# Editing a nanobody against an archaeal MazG-like protein

The target is an archaeal NTP pyrophosphohydrolase MazG-like domain-containing protein.

Target sequence: MDLELKELQSKMKEMYFEKDSQRGIYATFTWLVEEVGELAEALLSNNLDSIQEELADVIAWTVSIANLEGIDIEEALKKKYKL

Starting nanobody, numbered sequentially rather than by an antibody scheme: QVQLQESGGGLVQAGGSLRLSCVASGRTEGIHAIVWFRQAPGKERKFVAAINGGVLLYAESVKGRFTISRDNAKNTVHLQMNSLKPEDTAVYYCHSVDVDTEEPYWGKGTQVTVSS

This is the structural model for those sequences.
């Protein structure tokens, strides 16, 4: 099953938007900082399973930020990188 | 419970330096990332810098002037602020989330005032 970027963003909104809204943008950003640190640790340890997990977490928290700010990630990428 | 406490703010002339500290106390086992935000009067809080392990992040407006570091022995994060400008005037807050309890924490803030 292929996961489209718009569909991913919509599903994450359905699953997490209420909790993310209650937490607020600053705490949600701070969670992204946590997961970037975990990814760095996974890379240094060369643990492929951990790298896979932390990459997914970094993407998921990035999507949560976009949903809180009302930003369509696909459109942002198209604009930024001329896709 | 976790408490975050900032210190080191004050009044300084443009071009000067200040060193801020954020001390975490209490049950700090889940406190990893420390993020500095600042808030000028009448403005939204803005990201300044963050540290999590070996990862250091800076807002573009402070790169090359500010340095974030951690003293793990004292459970303290420092923000060295050099070449200060009047636009750096703000209340500086440290912030974290406890990864085990999911609770966010803020310090009370420390005032930095840079005179021209």
């Amino acid at each position: 099953m292929d996961l489209e970027l718009k569909e991913l963003q919509s599903k994450m909104k359905e699953m997490y938007f209420e909790k993310d809204s209650q937490r607020g943008i600053y705490a949600t950003f701070t969670w992204l900082v946590e997961e970037v640190g975990e990814l760095a640790e996974a890379l240094l340890s060369n643990n492929l399973d951990s790298i896979q997990e932390e990459l997914a977490d970094v993407i998921a928290w990035t999507v949560s930020i976009a949903n809180l700010e009302g930003i369509d990630i696909e459109e942002a990428l198209k604009k930024k990188y001329k896709l | 419970q976790v408490q975050l406490q900032e210190s080191g703010g004050g009044l300084v002339q443009a071009g000067g330096s200040l060193r801020l500290s954020c001390v975490a106390s209490g049950r700090t086992e889940g406190i990893h990332a420390i993020v500095w935000f600042r808030q000028a009067p009448g403005k939204e809080r803005k990201f300044v810098a963050a540290i999590n392990g070996g990862v250091l992040l800076y807002a573009e407006s402070v790169k090359g002037r500010f340095t974030i570091s951690r003293d793990n022995a004292k459970n303290t994060v420092h923000l060295q602020m050099n070449s200060l400008k009047p636009e750096d005037t703000a209340v500086y807050y440290c912030h974290s989330v406890d990864v085990d309890t999911e609770e966010p924490y803020w310090g009370k803030g420390t005032q930095v005032t840079v005179s021209s």

All structures and outcomes here are model predictions that have not been checked by experiment.

## Mutant 1

The predicted affinity conferred by Ser96→Thr + Pro104→Asp exceeded that of the starting nanobody. In the binder's CDR3, Asp104 settled against target Ala27, which proline had only grazed, while position 96 stayed at the fringe of target Thr30. Binder His95 gained a hydrogen bond to Thr30, and binder Ala33 and Val35 added contacts, although Val97 lost target Ala27. The loop may have seated better, but neither edit could be credited alone. Both were carried forward as the parent sequence.

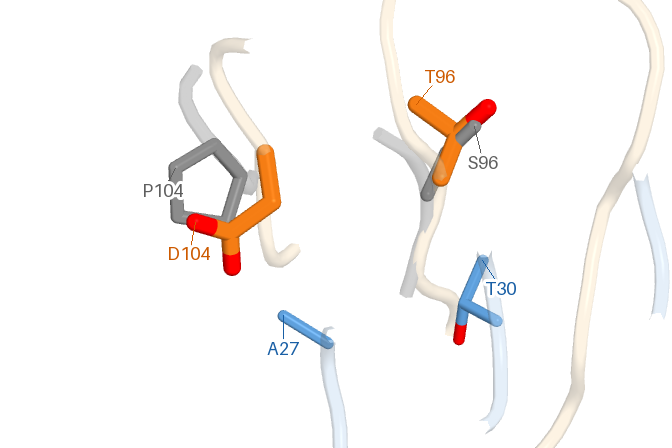
Ser96→Thr + Pro104→Asp near target Ala27 and Thr30, with old side chains gray, new ones orange and target residues blue. Only one of the repeated predictions is pictured each time, with dashes for its possible hydrogen bonds; the discussion ignores those that don't recur across predictions.

## Mutant 2

Against the parent sequence, Ala33→Ile + Val97→Ile was predicted to make a far poorer binder. Both side chains reached further, Ile33 in CDR1 to target Thr30 and Ile97 in CDR3 to target Glu34. However, binder Val35 and Ala50 lost target Val33, and binder Val55 slid from target Val36 to Gly37. Added bulk may have propped these neighbors away from the helix. The pair was dropped.

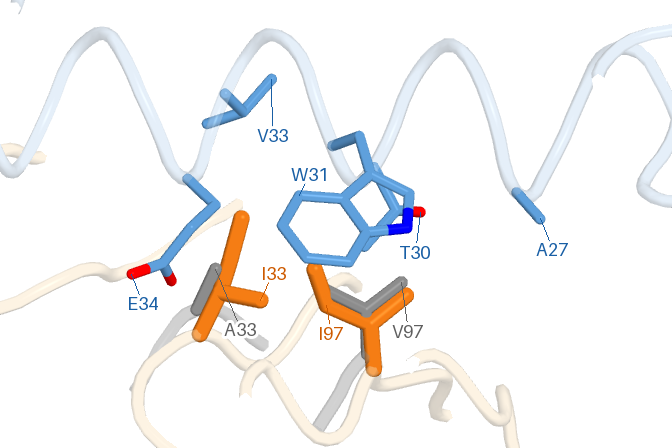
Ala33→Ile + Val97→Ile beside target Thr30, Trp31, Val33 and Glu34.

## Mutant 3

When introduced into the parent sequence, His32→Arg + Val97→Met severely impaired modelled binding. His32 in CDR1 had hydrogen-bonded to target Glu34, and Val97 had rested against target Thr30 and Trp31. Arginine can pair with glutamate, but both replacements are long and flexible, possibly a poor fit here. The model found no reliable bound arrangement, and neither edit was kept.

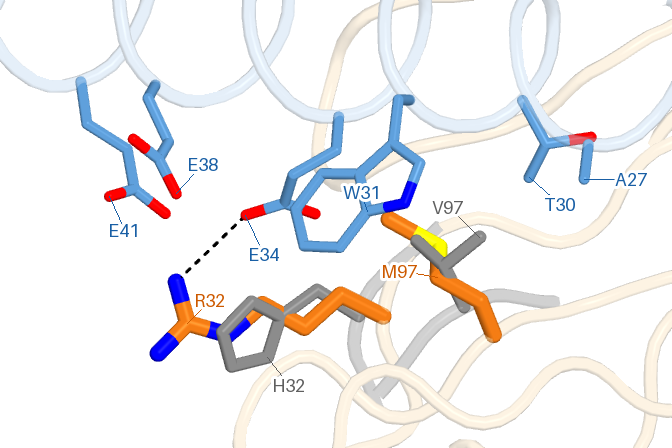
His32→Arg + Val97→Met near target Thr30, Trp31, Glu34 and Glu38.

## Mutant 4

According to the model, Val35→Pro + Asn52→Ile likely diminished binding greatly. Binder Val35 had covered target Phe29, Thr30 and Val33, while Asn52 in CDR2 had hydrogen-bonded to the backbone of target Val33 and Glu34. Isoleucine's side chain cannot make those bonds, and proline can distort a strand. Either might explain why no convincing complex emerged. The parent sequence stood.

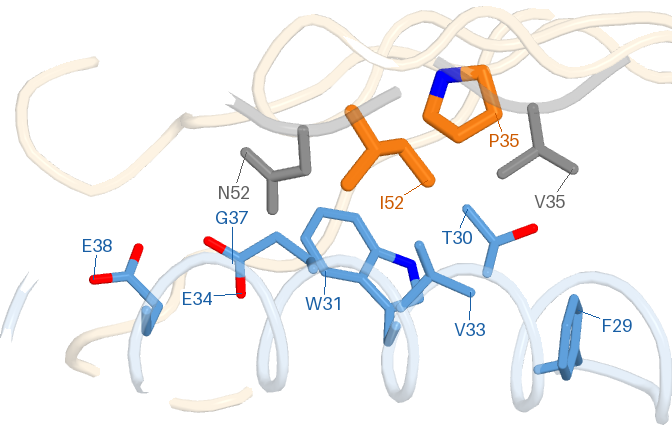
Val35→Pro + Asn52→Ile by target Phe29, Thr30, Val33, Glu34 and Gly37.

## Mutant 5

The computed affinity with Ala50→His + Asp98→Ser trailed far behind that of the parent sequence. Ala50 in CDR2 had fitted against target Val33, whereas Asp98 in CDR3 had only brushed target Trp31. A polar ring replacing a methyl group could crowd the valine, but without a dependable placement that remained a guess. Both edits were discarded.

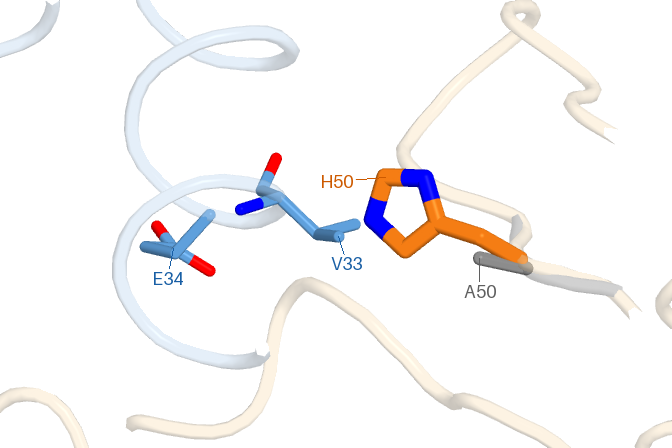
Ala50→His near target Val33 and Glu34, with the mutant overlaid on the parent's pose.

## Mutant 6

His32→Ile + Asn52→Ser was predicted to leave the nanobody a much poorer binder. Ile32 touched target Glu34 and Glu38 but could not reproduce histidine's hydrogen bond. The shorter Ser52 bonded to the backbone of target Val33 but no longer to that of Glu34, and binder Ala50 lost Val33. Giving up both bonds to Glu34 plausibly accounted for the decline. The pair was rejected.

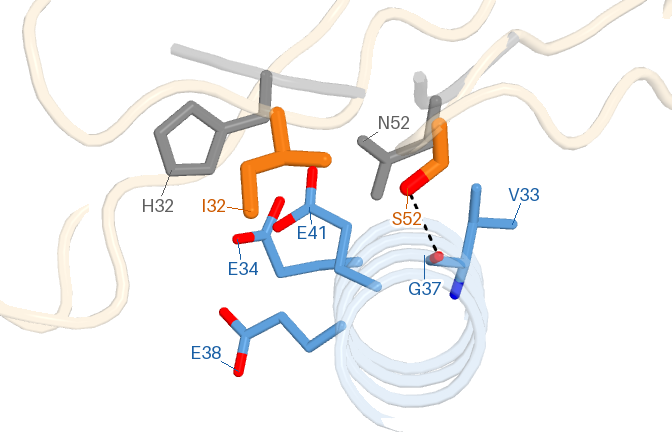
His32→Ile + Asn52→Ser alongside target Val33, Glu34, Gly37 and Glu38.

## Mutant 7

In the parent sequence, Ala33→Leu + Asp104→Asn impaired predicted binding. Asn104 preserved the contact with target Ala27. Leu33 reached target Thr30, and binder Leu57 moved onto target Val33, but binder Val35 and Ala50 lost that valine. This echoed Ile33 and suggested crowding, though the lost charge at 104 could also have mattered. Neither edit was retained.

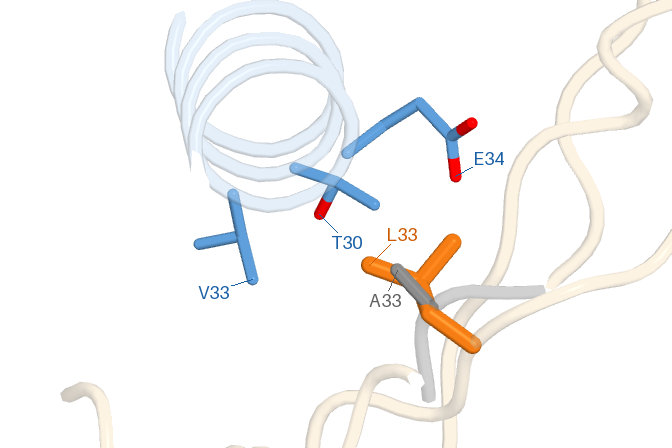
Ala33→Leu against target Thr30, Val33 and Glu34.

## Mutant 8

The model indicated that Leu57→Ser + Glu102→Gln likely weakened binding drastically. Leu57 in CDR2 had only skimmed target Val33, while Glu102 in CDR3 had formed a salt bridge with target Lys19 and leaned on Trp31. Neutral glutamine cannot form that ion pair, a plausible cost that was not separable from the loss of leucine. No trustworthy complex resulted, and the parent sequence stayed.

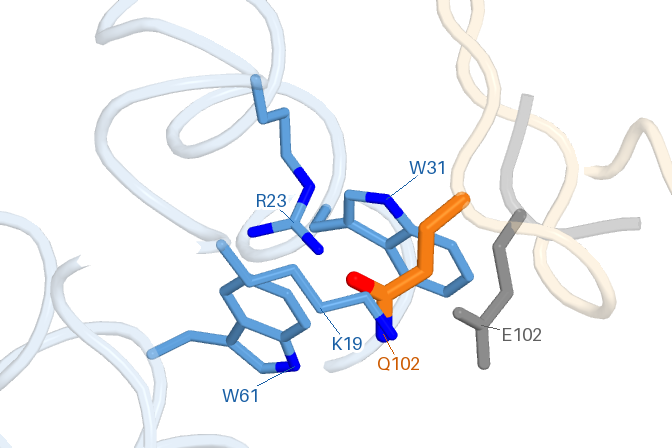
Glu102→Gln near target Lys19 and Trp31, with the mutant superimposed on the parent's pose.

## Mutant 9

The modelled affinity conferred by Ala33→Leu + Asp104→Glu fell far below that of the parent sequence. With Leu33, binder Val35 and Ala50 again lost target Val33, although binder Asn52 added a hydrogen bond to target Glu34. Only position 104 differed from mutant 7, so glutamate appeared less suitable there than asparagine. Both touched target Ala27, and the contacts did not explain the gap. This pair was dropped.

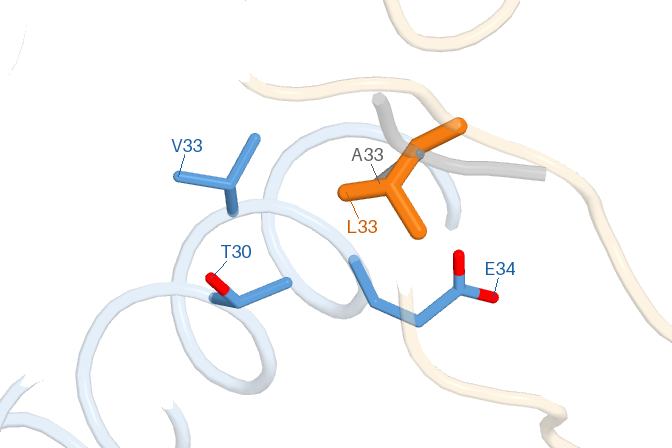
Ala33→Leu next to target Thr30, Val33 and Glu34.

## Mutant 10

Compared with the parent sequence, Ala50→Ile + Val97→Tyr was expected to give a far poorer binder. Ala50 had sat against target Val33, and Val97 against target Thr30 and Trp31. Enlarging both so much may have kept the surfaces from meeting, as the model could not settle on a binding position. Neither edit went forward.

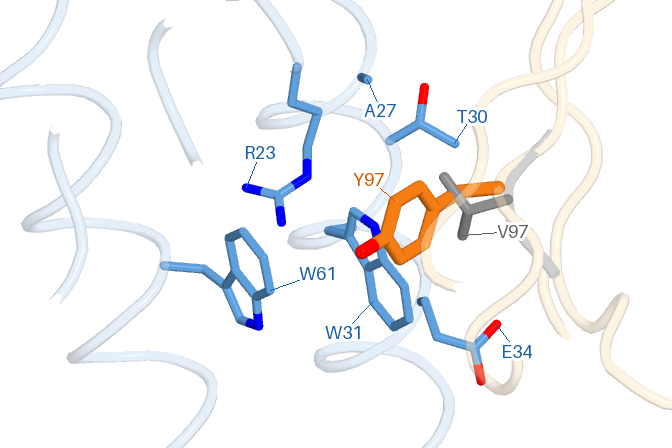
Val97→Tyr near target Thr30, Trp31 and Glu34, with the mutant placed in the parent's pose.

## Mutant 11

Introducing Leu57→Thr + Val97→Thr sharply impaired computed binding. Thr97 still met target Thr30 and Trp31, but with a hydroxyl replacing a methyl, probably a poorer partner for the tryptophan ring. Thr57 made no lasting contact, and nearby binder Val55 lost target Val36. Either loss of hydrophobic surface could have been responsible, and both edits were abandoned.

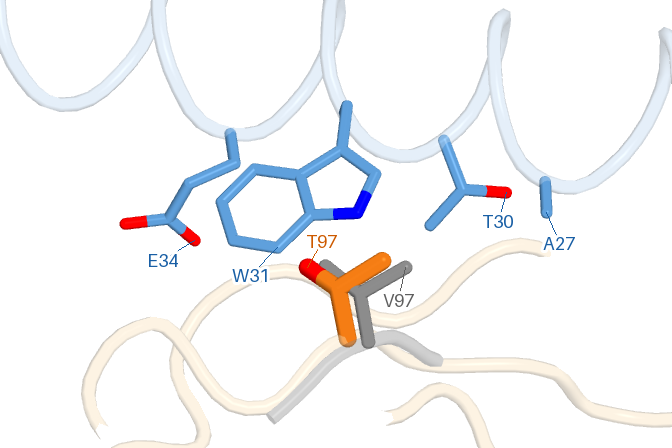
Val97→Thr beside target Thr30 and Trp31.

## Mutant 12

By the model's account, Val55→Ile + His95→Leu likely diminished binding. Ile55 in CDR2 kept target Val36 and reached Ala40. Leu95 in CDR3 traded target Ala27 for Tyr26 and gave up the hydrogen bond to Thr30, while binder Asn52 lost target Gly37. The new nonpolar contacts apparently did not repay those losses, so the parent sequence remained.

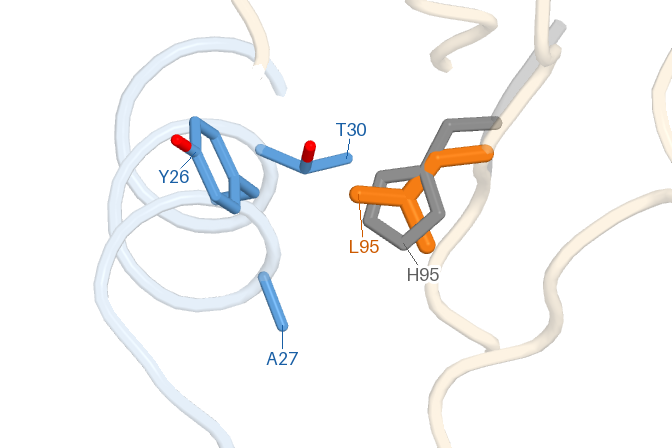
His95→Leu among target Tyr26, Ala27 and Thr30.

## Mutant 13

The predicted affinity conferred by Val97→Ile + Glu103→Asp exceeded that of the parent sequence. Ile97 held target Thr30 and Trp31 and extended to Glu34, this time without costing neighboring contacts. CDR3 position 103 had no stable target contact before or after. Isoleucine may have filled a small gap, though an indirect effect of Asp103 remained possible. The result also cast suspicion on Ile33 in mutant 2. This became the new parent sequence.

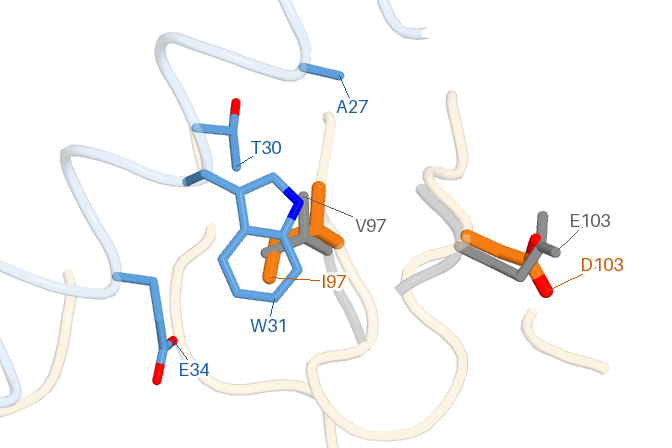
Val97→Ile + Glu103→Asp, shown with target Thr30, Trp31 and Glu34.

## Mutant 14

Against the new parent sequence, Asn52→Ile + Ile97→Arg was predicted to make a far poorer binder. It removed the amide that had bonded to the backbone of target Val33 and Glu34, and put a long, charged side chain where isoleucine had fitted against target Thr30 and Trp31. Either could have been disruptive. No credible complex emerged, and the pair was discarded.

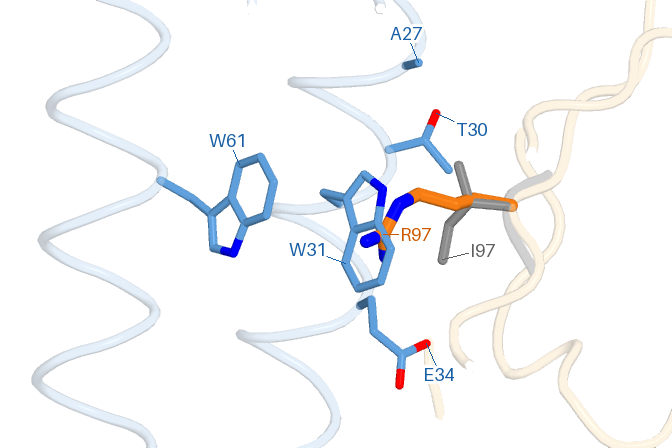
Ile97→Arg near target Thr30, Trp31 and Glu34, with the mutant overlaid on the parent's pose.

## Mutant 15

When introduced together, Leu57→Ile + Asp104→Ala impaired modelled binding. Position 57 stayed marginal to target Val33. The smaller Ala104 scarcely reached target Ala27, and binder Ile97 shifted its contact from target Glu34 to Ala27. Aspartate may therefore have helped position CDR3, though it was not tested alone. Neither edit was kept.

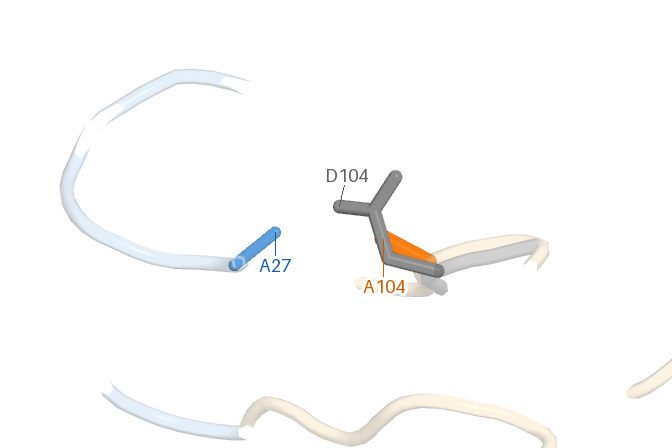
Asp104→Ala opposite target Ala27.

## Mutant 16

From what the model said, His32→Tyr + Asp104→Glu likely reduced binding greatly. Tyr32 touched target Glu34 without hydrogen-bonding to it, and binder Ile97 lost Glu34, although binder Asn52 gained a bond there. Glu104 still met target Ala27. The missing histidine bond could have contributed, as could the glutamate implicated in mutant 9. The pair was rejected.

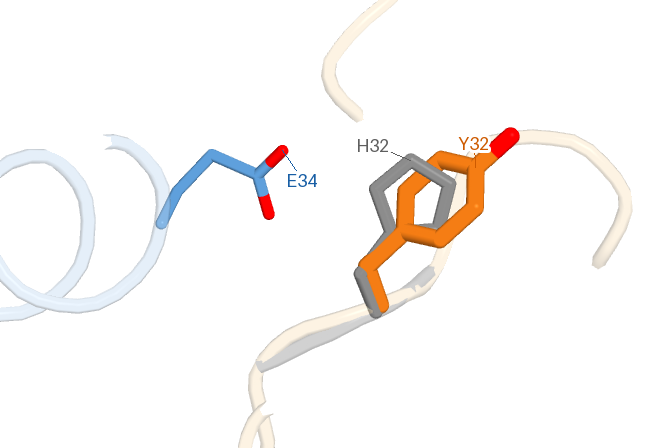
His32→Tyr beside target Glu34.

## What the predictions favor

The best design was mutant 13, carrying Ser96→Thr + Val97→Ile + Glu103→Asp + Pro104→Asp. It was predicted to bind far better than the starting nanobody, with a moderately confident interface.

Final sequence: QVQLQESGGGLVQAGGSLRLSCVASGRTEGIHAIVWFRQAPGKERKFVAAINGGVLLYAESVKGRFTISRDNAKNTVHLQMNSLKPEDTAVYYCHTIDVDTEDDYWGKGTQVTVSS

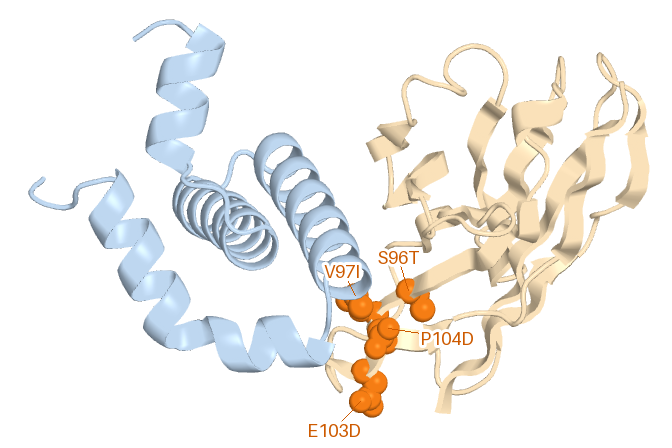
The whole final complex, with the target pale blue, the binder pale orange and side chains that differ from the start as orange spheres.

The predictions favored a close fit along the target's helical surface from Tyr26 to Gly37. Binder framework residues Phe37, Arg45 and Trp106 met target Tyr26, and binder Phe47 met target Phe29, though none was varied. Target Val33 was best served by small side chains at binder 33 and 50, beside Val35. Binder 97 suited a branched hydrophobe, with isoleucine in the best design, joining binder Val99 against target Trp31.

The favored polar contacts were binder His32 to target Glu34, binder Asn52 to the helix backbone, binder His95 to target Thr30, and binder Glu102 to target Lys19. Aspartate was preferred at binder 104, against target Ala27.

Because edits came in pairs, individual blame remained tentative. Still, the predictions argued against replacing those polar residues, adding bulk at binder 33 or 50, putting polar, long or aromatic side chains at 97, and lengthening 104 to glutamate.